Target, a thioredoxin-like fold domain-containing protein from Burkholderiales: MFAALALPRAGTAAGGATLPRPASLAAEIERAVAGGKALVVMVSLEGCPYCKLVRESYLAPLRAGGQPVVEIEMARSLPLVDAQGRASTHEQVVRALGVRVAPTVLFLGRRGAEAAPRITGMPLPDFYGAYLQERVEAGNRAVSG

Starting minibinder, 63 residues: QSKLEAAQLQAFEEDKDAMKGYDFEPPKSLDDFKSSVKSIEELDNGSVEIEQKNGKGYVVWIN

Structure prediction before any mutation:
Amino acid sequence: MFAALALPRAGTAAGGATLPRPASLAAEIERAVAGGKALVVMVSLEGCPYCKLVRESYLAPLRAGGQPVVEIEMARSLPLVDAQGRASTHEQVVRALGVRVAPTVLFLGRRGAEAAPRITGMPLPDFYGAYLQERVEAGNRAVSG
Amino acid sequence: QSKLEAAQLQAFEEDKDAMKGYDFEPPKSLDDFKSSVKSIEELDNGSVEIEQKNGKGYVVWIN
């Protein structure tokens, strides 16, 4: 008698050019913090060239290196559970975070508190990598301390 | 129009706090911010793209 209960896990999209869109910020924060790391959240907007650069050149490589990174979309009404576990949407969560500029990168710790200062816009390209590294390190220290 | 003005105000407010603790000096006023703008364009989805003369850029969501 067979009970075929194994559901194949849908494969994660390949390629360093994409970031996962979460169903729950609370769940992603809990998972990141349990691993001693801040959750890096990119807020993006469709058609934004600065968003493409940040995602492809900085955040996707960062995630490939082990940092928890997700992307939420500023103008989409797709379902998203917020950092407090409440049903919401991407657009509403972004508004509650006070984000009106894309790209914006946040570093969230316990209960969704910002564990390091956010990065707003595309600051000078020559310095963006250093800013990102500094904020990631600070955020991870704040979460693991 | 009024959307473009609102976008510049929003970007100015975000930019003056964005780089605290770094060597960059935030704009001193909205007029100073506006003088730094290289280009401004409304996109098809209603957002506003702003590129500054120094190479910084953002897309502002007004809605």

The site consisted mostly of target loops. The binder's third strand and the following loop made backbone hydrogen bonds with them, from G57, V59 and W61 to target M122, A102 and R100, respectively. Its first helix lay against target R100, V101, P123 and Y131. All structures and binding outcomes here were predicted by computer, not measured.

## Step 1

Q10->W/K56->F/Y58->I rendered the binder neither more nor less potent in the prediction. W10 still touched target R100. On the third strand, F56 added target G121 and M122 to its P123 contact, while I58 kept target V101 but lost G121. These effects may have cancelled, and the start remained the running best.

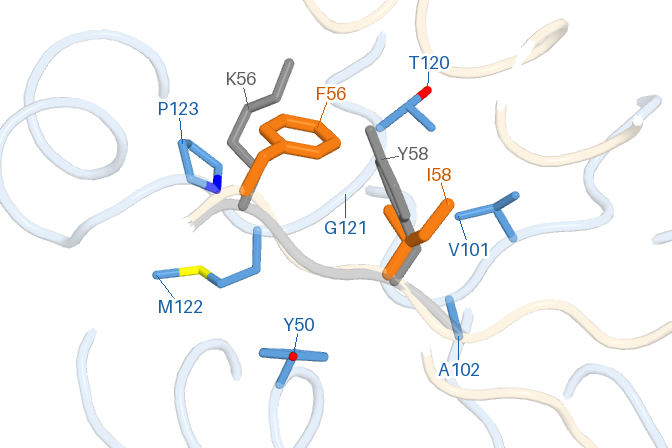
K56->F/Y58->I, with old side chains gray, new ones orange and target residues, including V101, G121 and P123, blue. Only one of the repeated predictions is pictured each time, with dashes for its possible hydrogen bonds; only those that persist from model to model count as bonds in the text.

## Step 2

Taken together, E14->K/G21->S/K56->S appeared to favor binding in the model and became the running best. In the first helix, S21 hydrogen-bonded to target R135, where glycine had made no steady contact. K14 and S56 kept their respective target partners, V101 and P123. The new bond was a plausible cause, though no mutation was isolated.

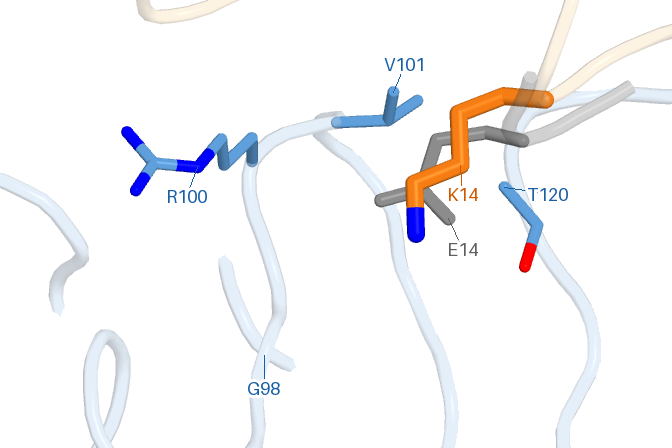
E14->K beside target G98, R100 and V101.

## Step 3

When it came to N54->L, predicted binding got worse. This loop asparagine had rested against target L124. Although leucine might seem a natural partner for another leucine, the variant could not be placed reliably, leaving the loss unexplained.

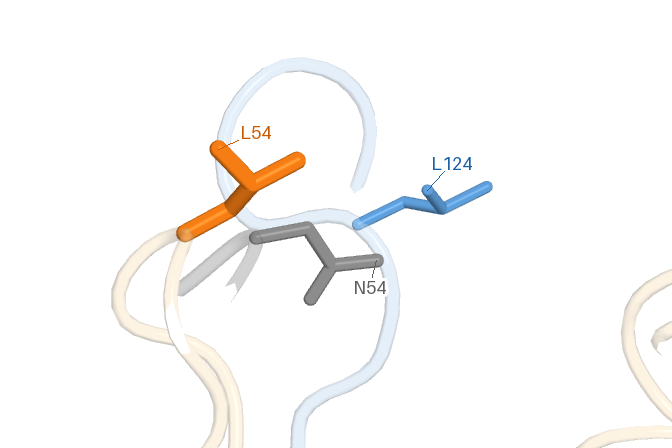
N54->L beside target L124.

## Step 4

Swapped into the running best, I50->R/S56->K severely impaired predicted binding. On the strands, I50 had grazed target Y50 and S56 had touched target P123; the variant's position was uncertain. The start had accommodated K56, so suspicion fell more on replacing hydrophobic I50 with a charged residue.

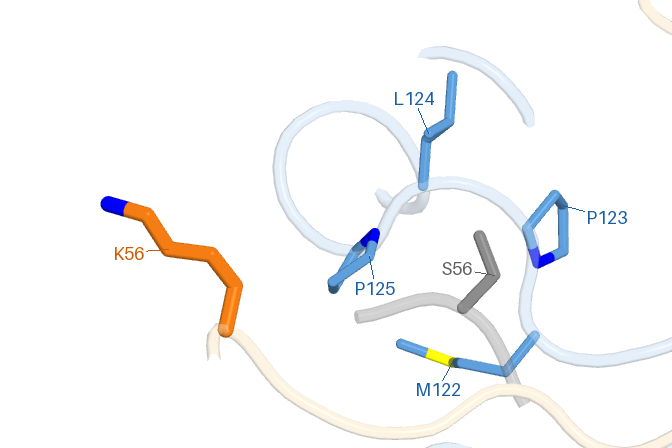
S56->K near target P123 and L124, with the variant laid onto the earlier pose.

## Step 5

According to the structural model, Y22->I/S56->V decreased binding. Helix residue Y22 had packed against target P123 and Y131, whereas I22 offered only a backbone hydrogen bond to the latter. V56 preserved the contact with target P123, making the lost aromatic ring the likelier cause.

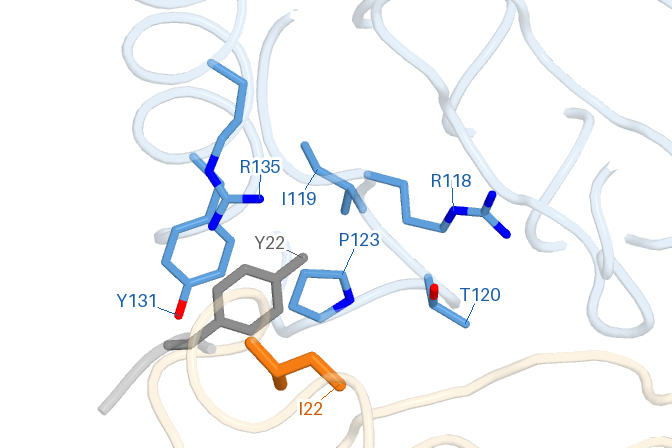
Y22->I near target P123, Y131 and R135.

## Step 6

The computed binding verdict on F24->M/E49->V/E51->Y was much worse. Loop residue F24 had touched target L124, while on the second strand E49 had met target P49 and Y50, and E51 had skimmed the latter. No dependable arrangement emerged to show which loss mattered.

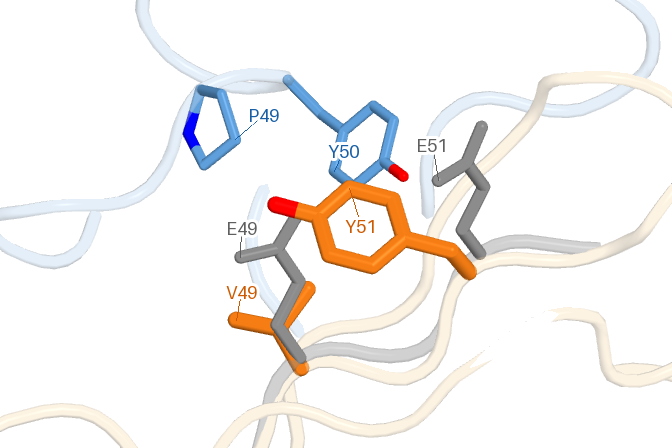
E49->V/E51->Y near target P49 and Y50, overlaid on the earlier pose.

## Step 7

S56->V/I62->L rendered the binder far more potent in the prediction, and both mutations were carried forward. Valine gave target P123 a more hydrophobic neighbor than serine had. Loop residue L62 made a backbone hydrogen bond to target R100, where I62 had lacked a steady contact.

The helix also gained contacts: Q10 bonded to target R100, A18 packed against target T120, and S21 bonded to that threonine's backbone. Since V56 had also appeared in the unfavorable step 5, its value probably depended on its companions.

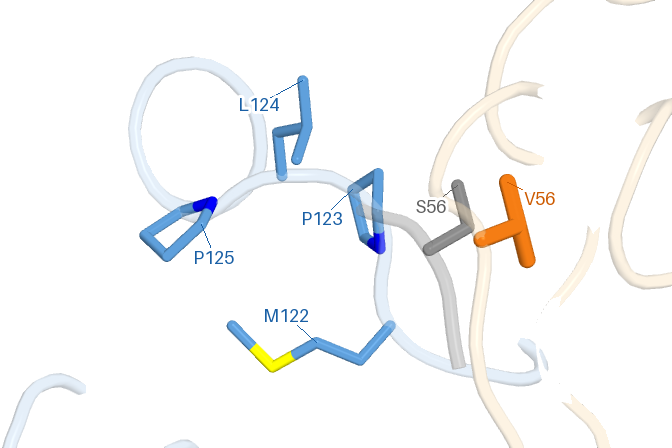
S56->V beside target M122, P123 and L124.

## Step 8

Taken on its own, K14->E appeared to favor modelled binding and joined the running best. The restored helix glutamate kept target V101 but gave up lysine's contacts with target G98 and R100, and Q10 lost its hydrogen bond. The contacts did not explain the gain, though a negative charge may suit the surroundings of target R100. In hindsight, step 2 probably owed its gain to one or both serines.

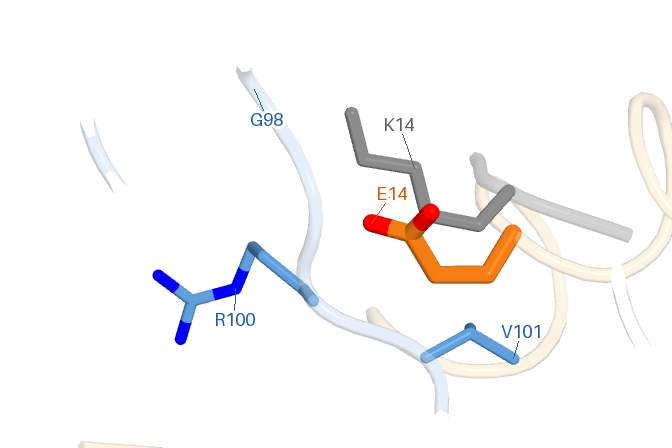
K14->E beside target G98, R100 and V101.

## Step 9

With D23->R/L43->E, predicted binding got much worse. Loop residue D23 had hydrogen-bonded to target Y131, and first-strand L43 had brushed target G47. The variant had no reliable placement, but reversing one charge and adding another could have disturbed the interface or the fold.

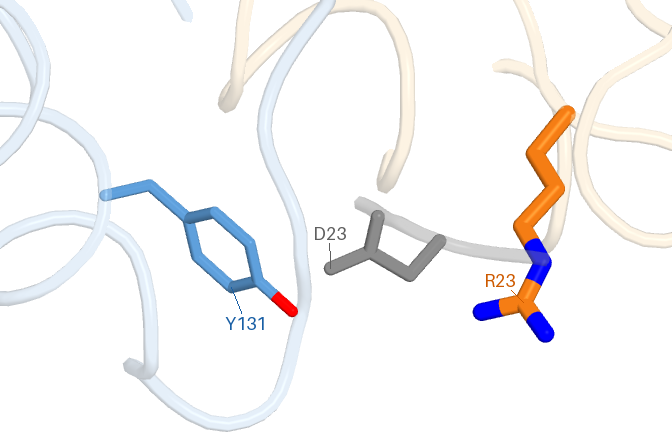
D23->R near target Y131, overlaid on the earlier pose.

## Step 10

Introduced into the running best, D23->L/L62->A sharply impaired computed binding. Leucine could not replace aspartate's hydrogen bond to target Y131, while loop position 62 only grazed target R100 before and after. Bonds from N45 to target E46 and from E49 to target Y50 also vanished, and extra packing by W61 apparently did not compensate.

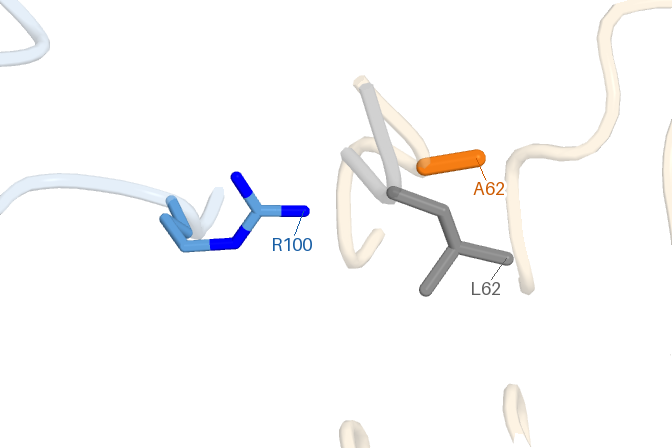
L62->A beside target R100.

## Step 11

According to the model, S21->T greatly decreased binding. Serine had touched target I119 and hydrogen-bonded to target T120 and R135; threonine merely skimmed target Y131 and R135. Binder neighbors D17, Y22 and D23 lost contacts too, suggesting that one extra methyl group kept the helix from seating closely.

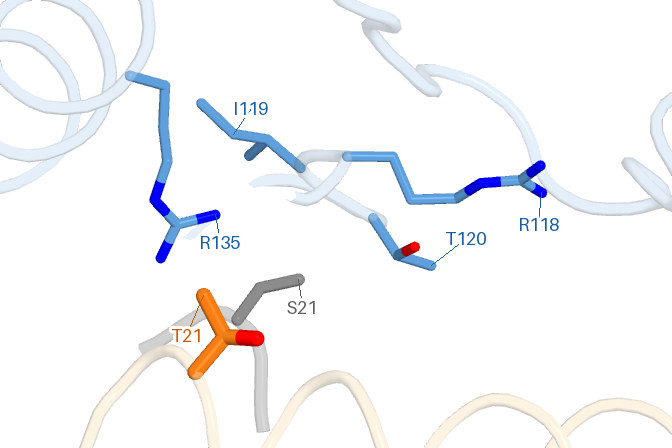
S21->T beside target I119, T120 and R135.

## Step 12

For A18->I/Y58->A, the predicted verdict was far weaker binding. Helix residue A18 had nestled against target T120, which isoleucine hardly touched, and D17 and S21 lost that threonine too. On the third strand, removing the ring of Y58 left little contact with target V101. Either crowding or lost packing could have been responsible.

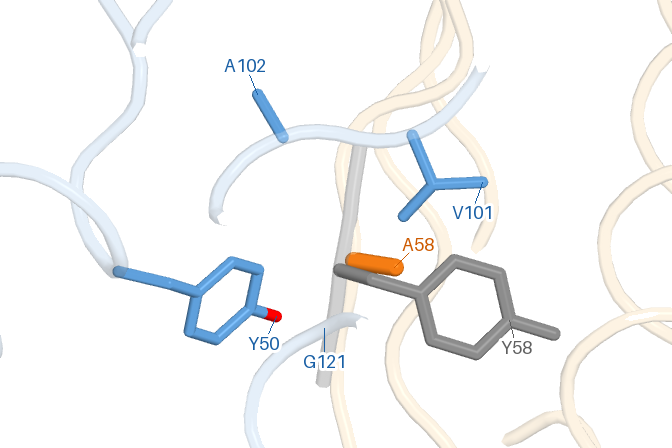
Y58->A near target Y50, V101 and G121.

## Step 13

A18->Y rendered the binder far less potent in the model. The tyrosine lay against target P123 instead of T120, and D17 and S21 again lost their hold on target T120. New packing of F24 and V56 against target L124 suggested that the binder had shifted to accommodate the ring.

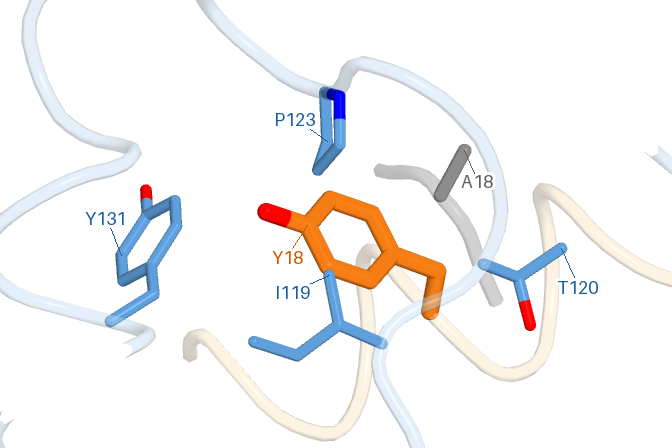
A18->Y near target T120 and P123, with the old binder laid onto the new pose.

## Step 14

As a group, E14->N/I50->F/Y58->F appeared to strongly disfavor predicted binding. N14 and F58 both still touched target V101, despite losing a charge and a hydroxyl, respectively. F50 lacked isoleucine's backbone hydrogen bond to target Y50, and D23 lost its bond to target Y131. No single mutation could be blamed.

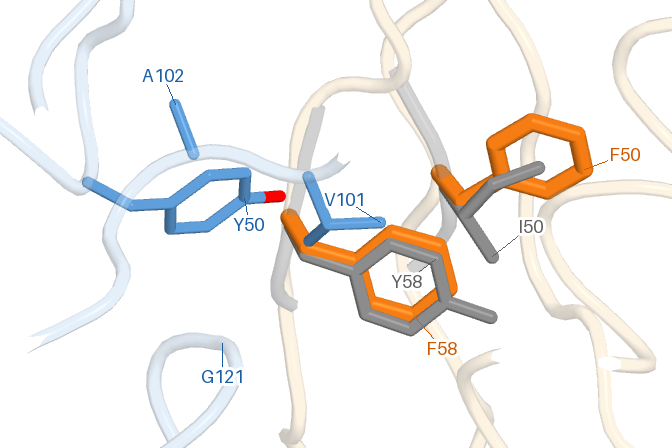
I50->F/Y58->F with target Y50, V101 and G121.

## Step 15

When it came to A18->L, modelled binding got much worse. Leucine still touched target T120, yet D17 and S21 lost their contacts with it, as they had with isoleucine and tyrosine at position 18. Alanine's value seemed to lie in being small enough to let its neighbors reach the target.

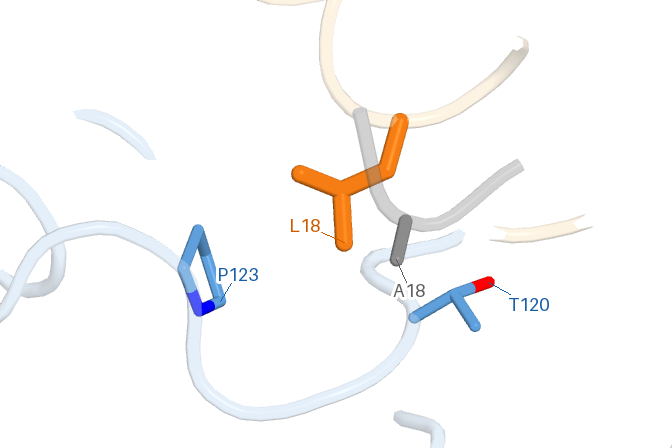
A18->L beside target T120 and P123.

## Step 16

Swapped into the running best, V59->L impaired predicted binding. This third-strand position kept target C48 and Y50 and its backbone bond with target A102, and added target L45. However, D17 and A18 lost target T120 and S21 lost target I119, so the longer side chain may have displaced the helix.

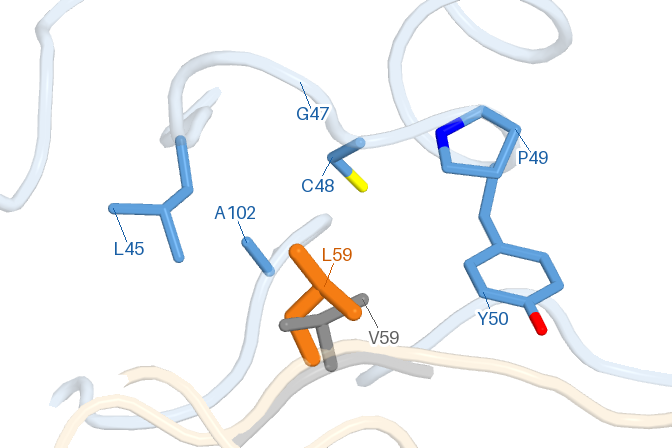
V59->L among target L45, C48, Y50 and A102.

## Step 17

According to the structural model, I50->F decreased binding. As in step 14, the backbone bond to target Y50 and the bond from D23 to target Y131 disappeared. E13 and E14 gained salt bridges with target R100, apparently too little to compensate. The milder loss suggested that the other mutations in step 14 had added harm.

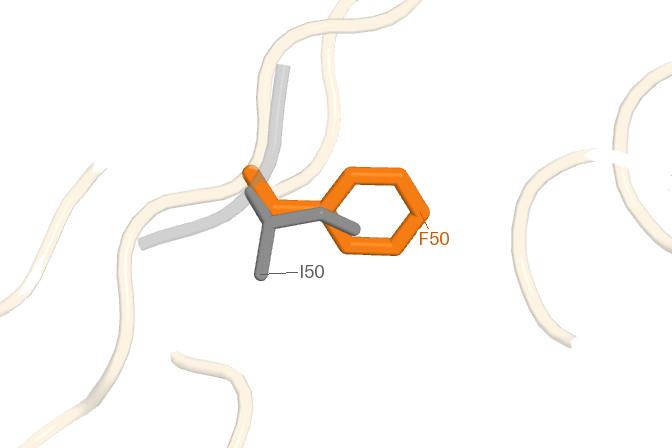
I50->F, with no target residue close enough to be drawn.

## Step 18

The computed binding verdict on A18->S/Y22->L/G57->F was much worse, and the variant could not be positioned with confidence. A18 had touched target T120, Y22 had spanned target I119, G121 to P123, Y128 and Y131, and G57 had paired with the backbone of target M122. Losing the tyrosine ring or crowding the strand pairing were both plausible causes.

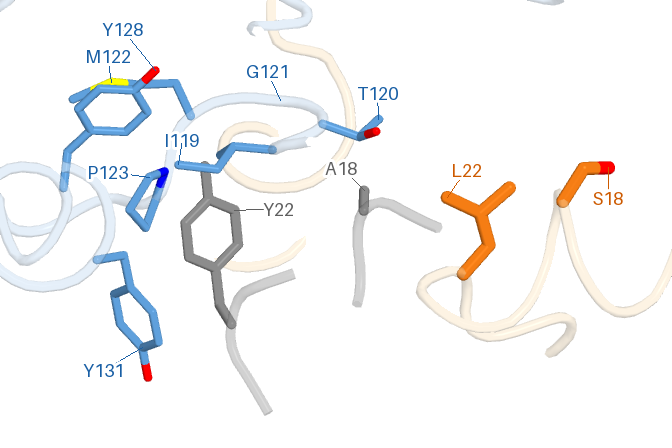
A18->S/Y22->L near target T120, P123 and Y131, overlaid on the earlier pose.

## The resulting design

The overall best came from step 8 and carried G21->S/K56->V/I62->L relative to the start. It was predicted to bind far better, with a confidently modelled interface.

Final sequence: QSKLEAAQLQAFEEDKDAMKSYDFEPPKSLDDFKSSVKSIEELDNGSVEIEQKNGVGYVVWLN

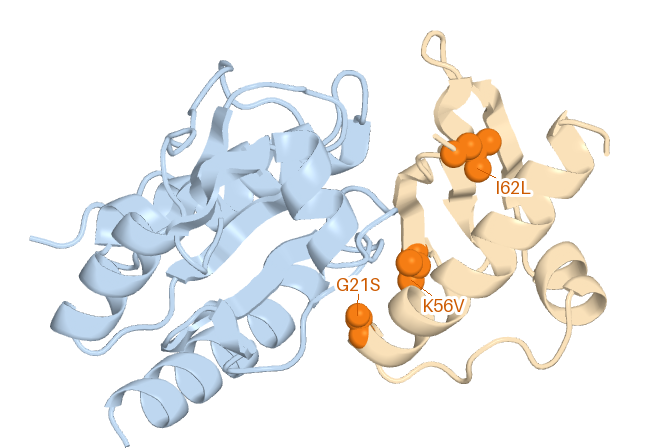
The final complex, with the target pale blue, the binder pale orange and side chains that differ from the start as orange spheres.

## What this target wants

The predictions favored a binder anchored by backbone hydrogen bonds from G57, V59 and W61, with nonpolar packing around them: V56 on target P123, Y58 on target V101, V59 on target C48 and Y50, and W61 on target L45, M74 and A75. V56 and L62 were favored as a pair.

They also favored a closely seated helix, with small A18 and S21 against target T120, aromatic Y22 reaching target P123 and Y131, and glutamate over lysine at position 14. At the edges, acidic D23 and E49 supplied hydrogen bonds to target Y131 and Y50.

The clearest thing to avoid was extra bulk at binder positions 18 and 21. Leucine at 54 or 59 and phenylalanine at 50 carried smaller predicted penalties, and replacing Y22 or D23 was unfavorable in every combination tried.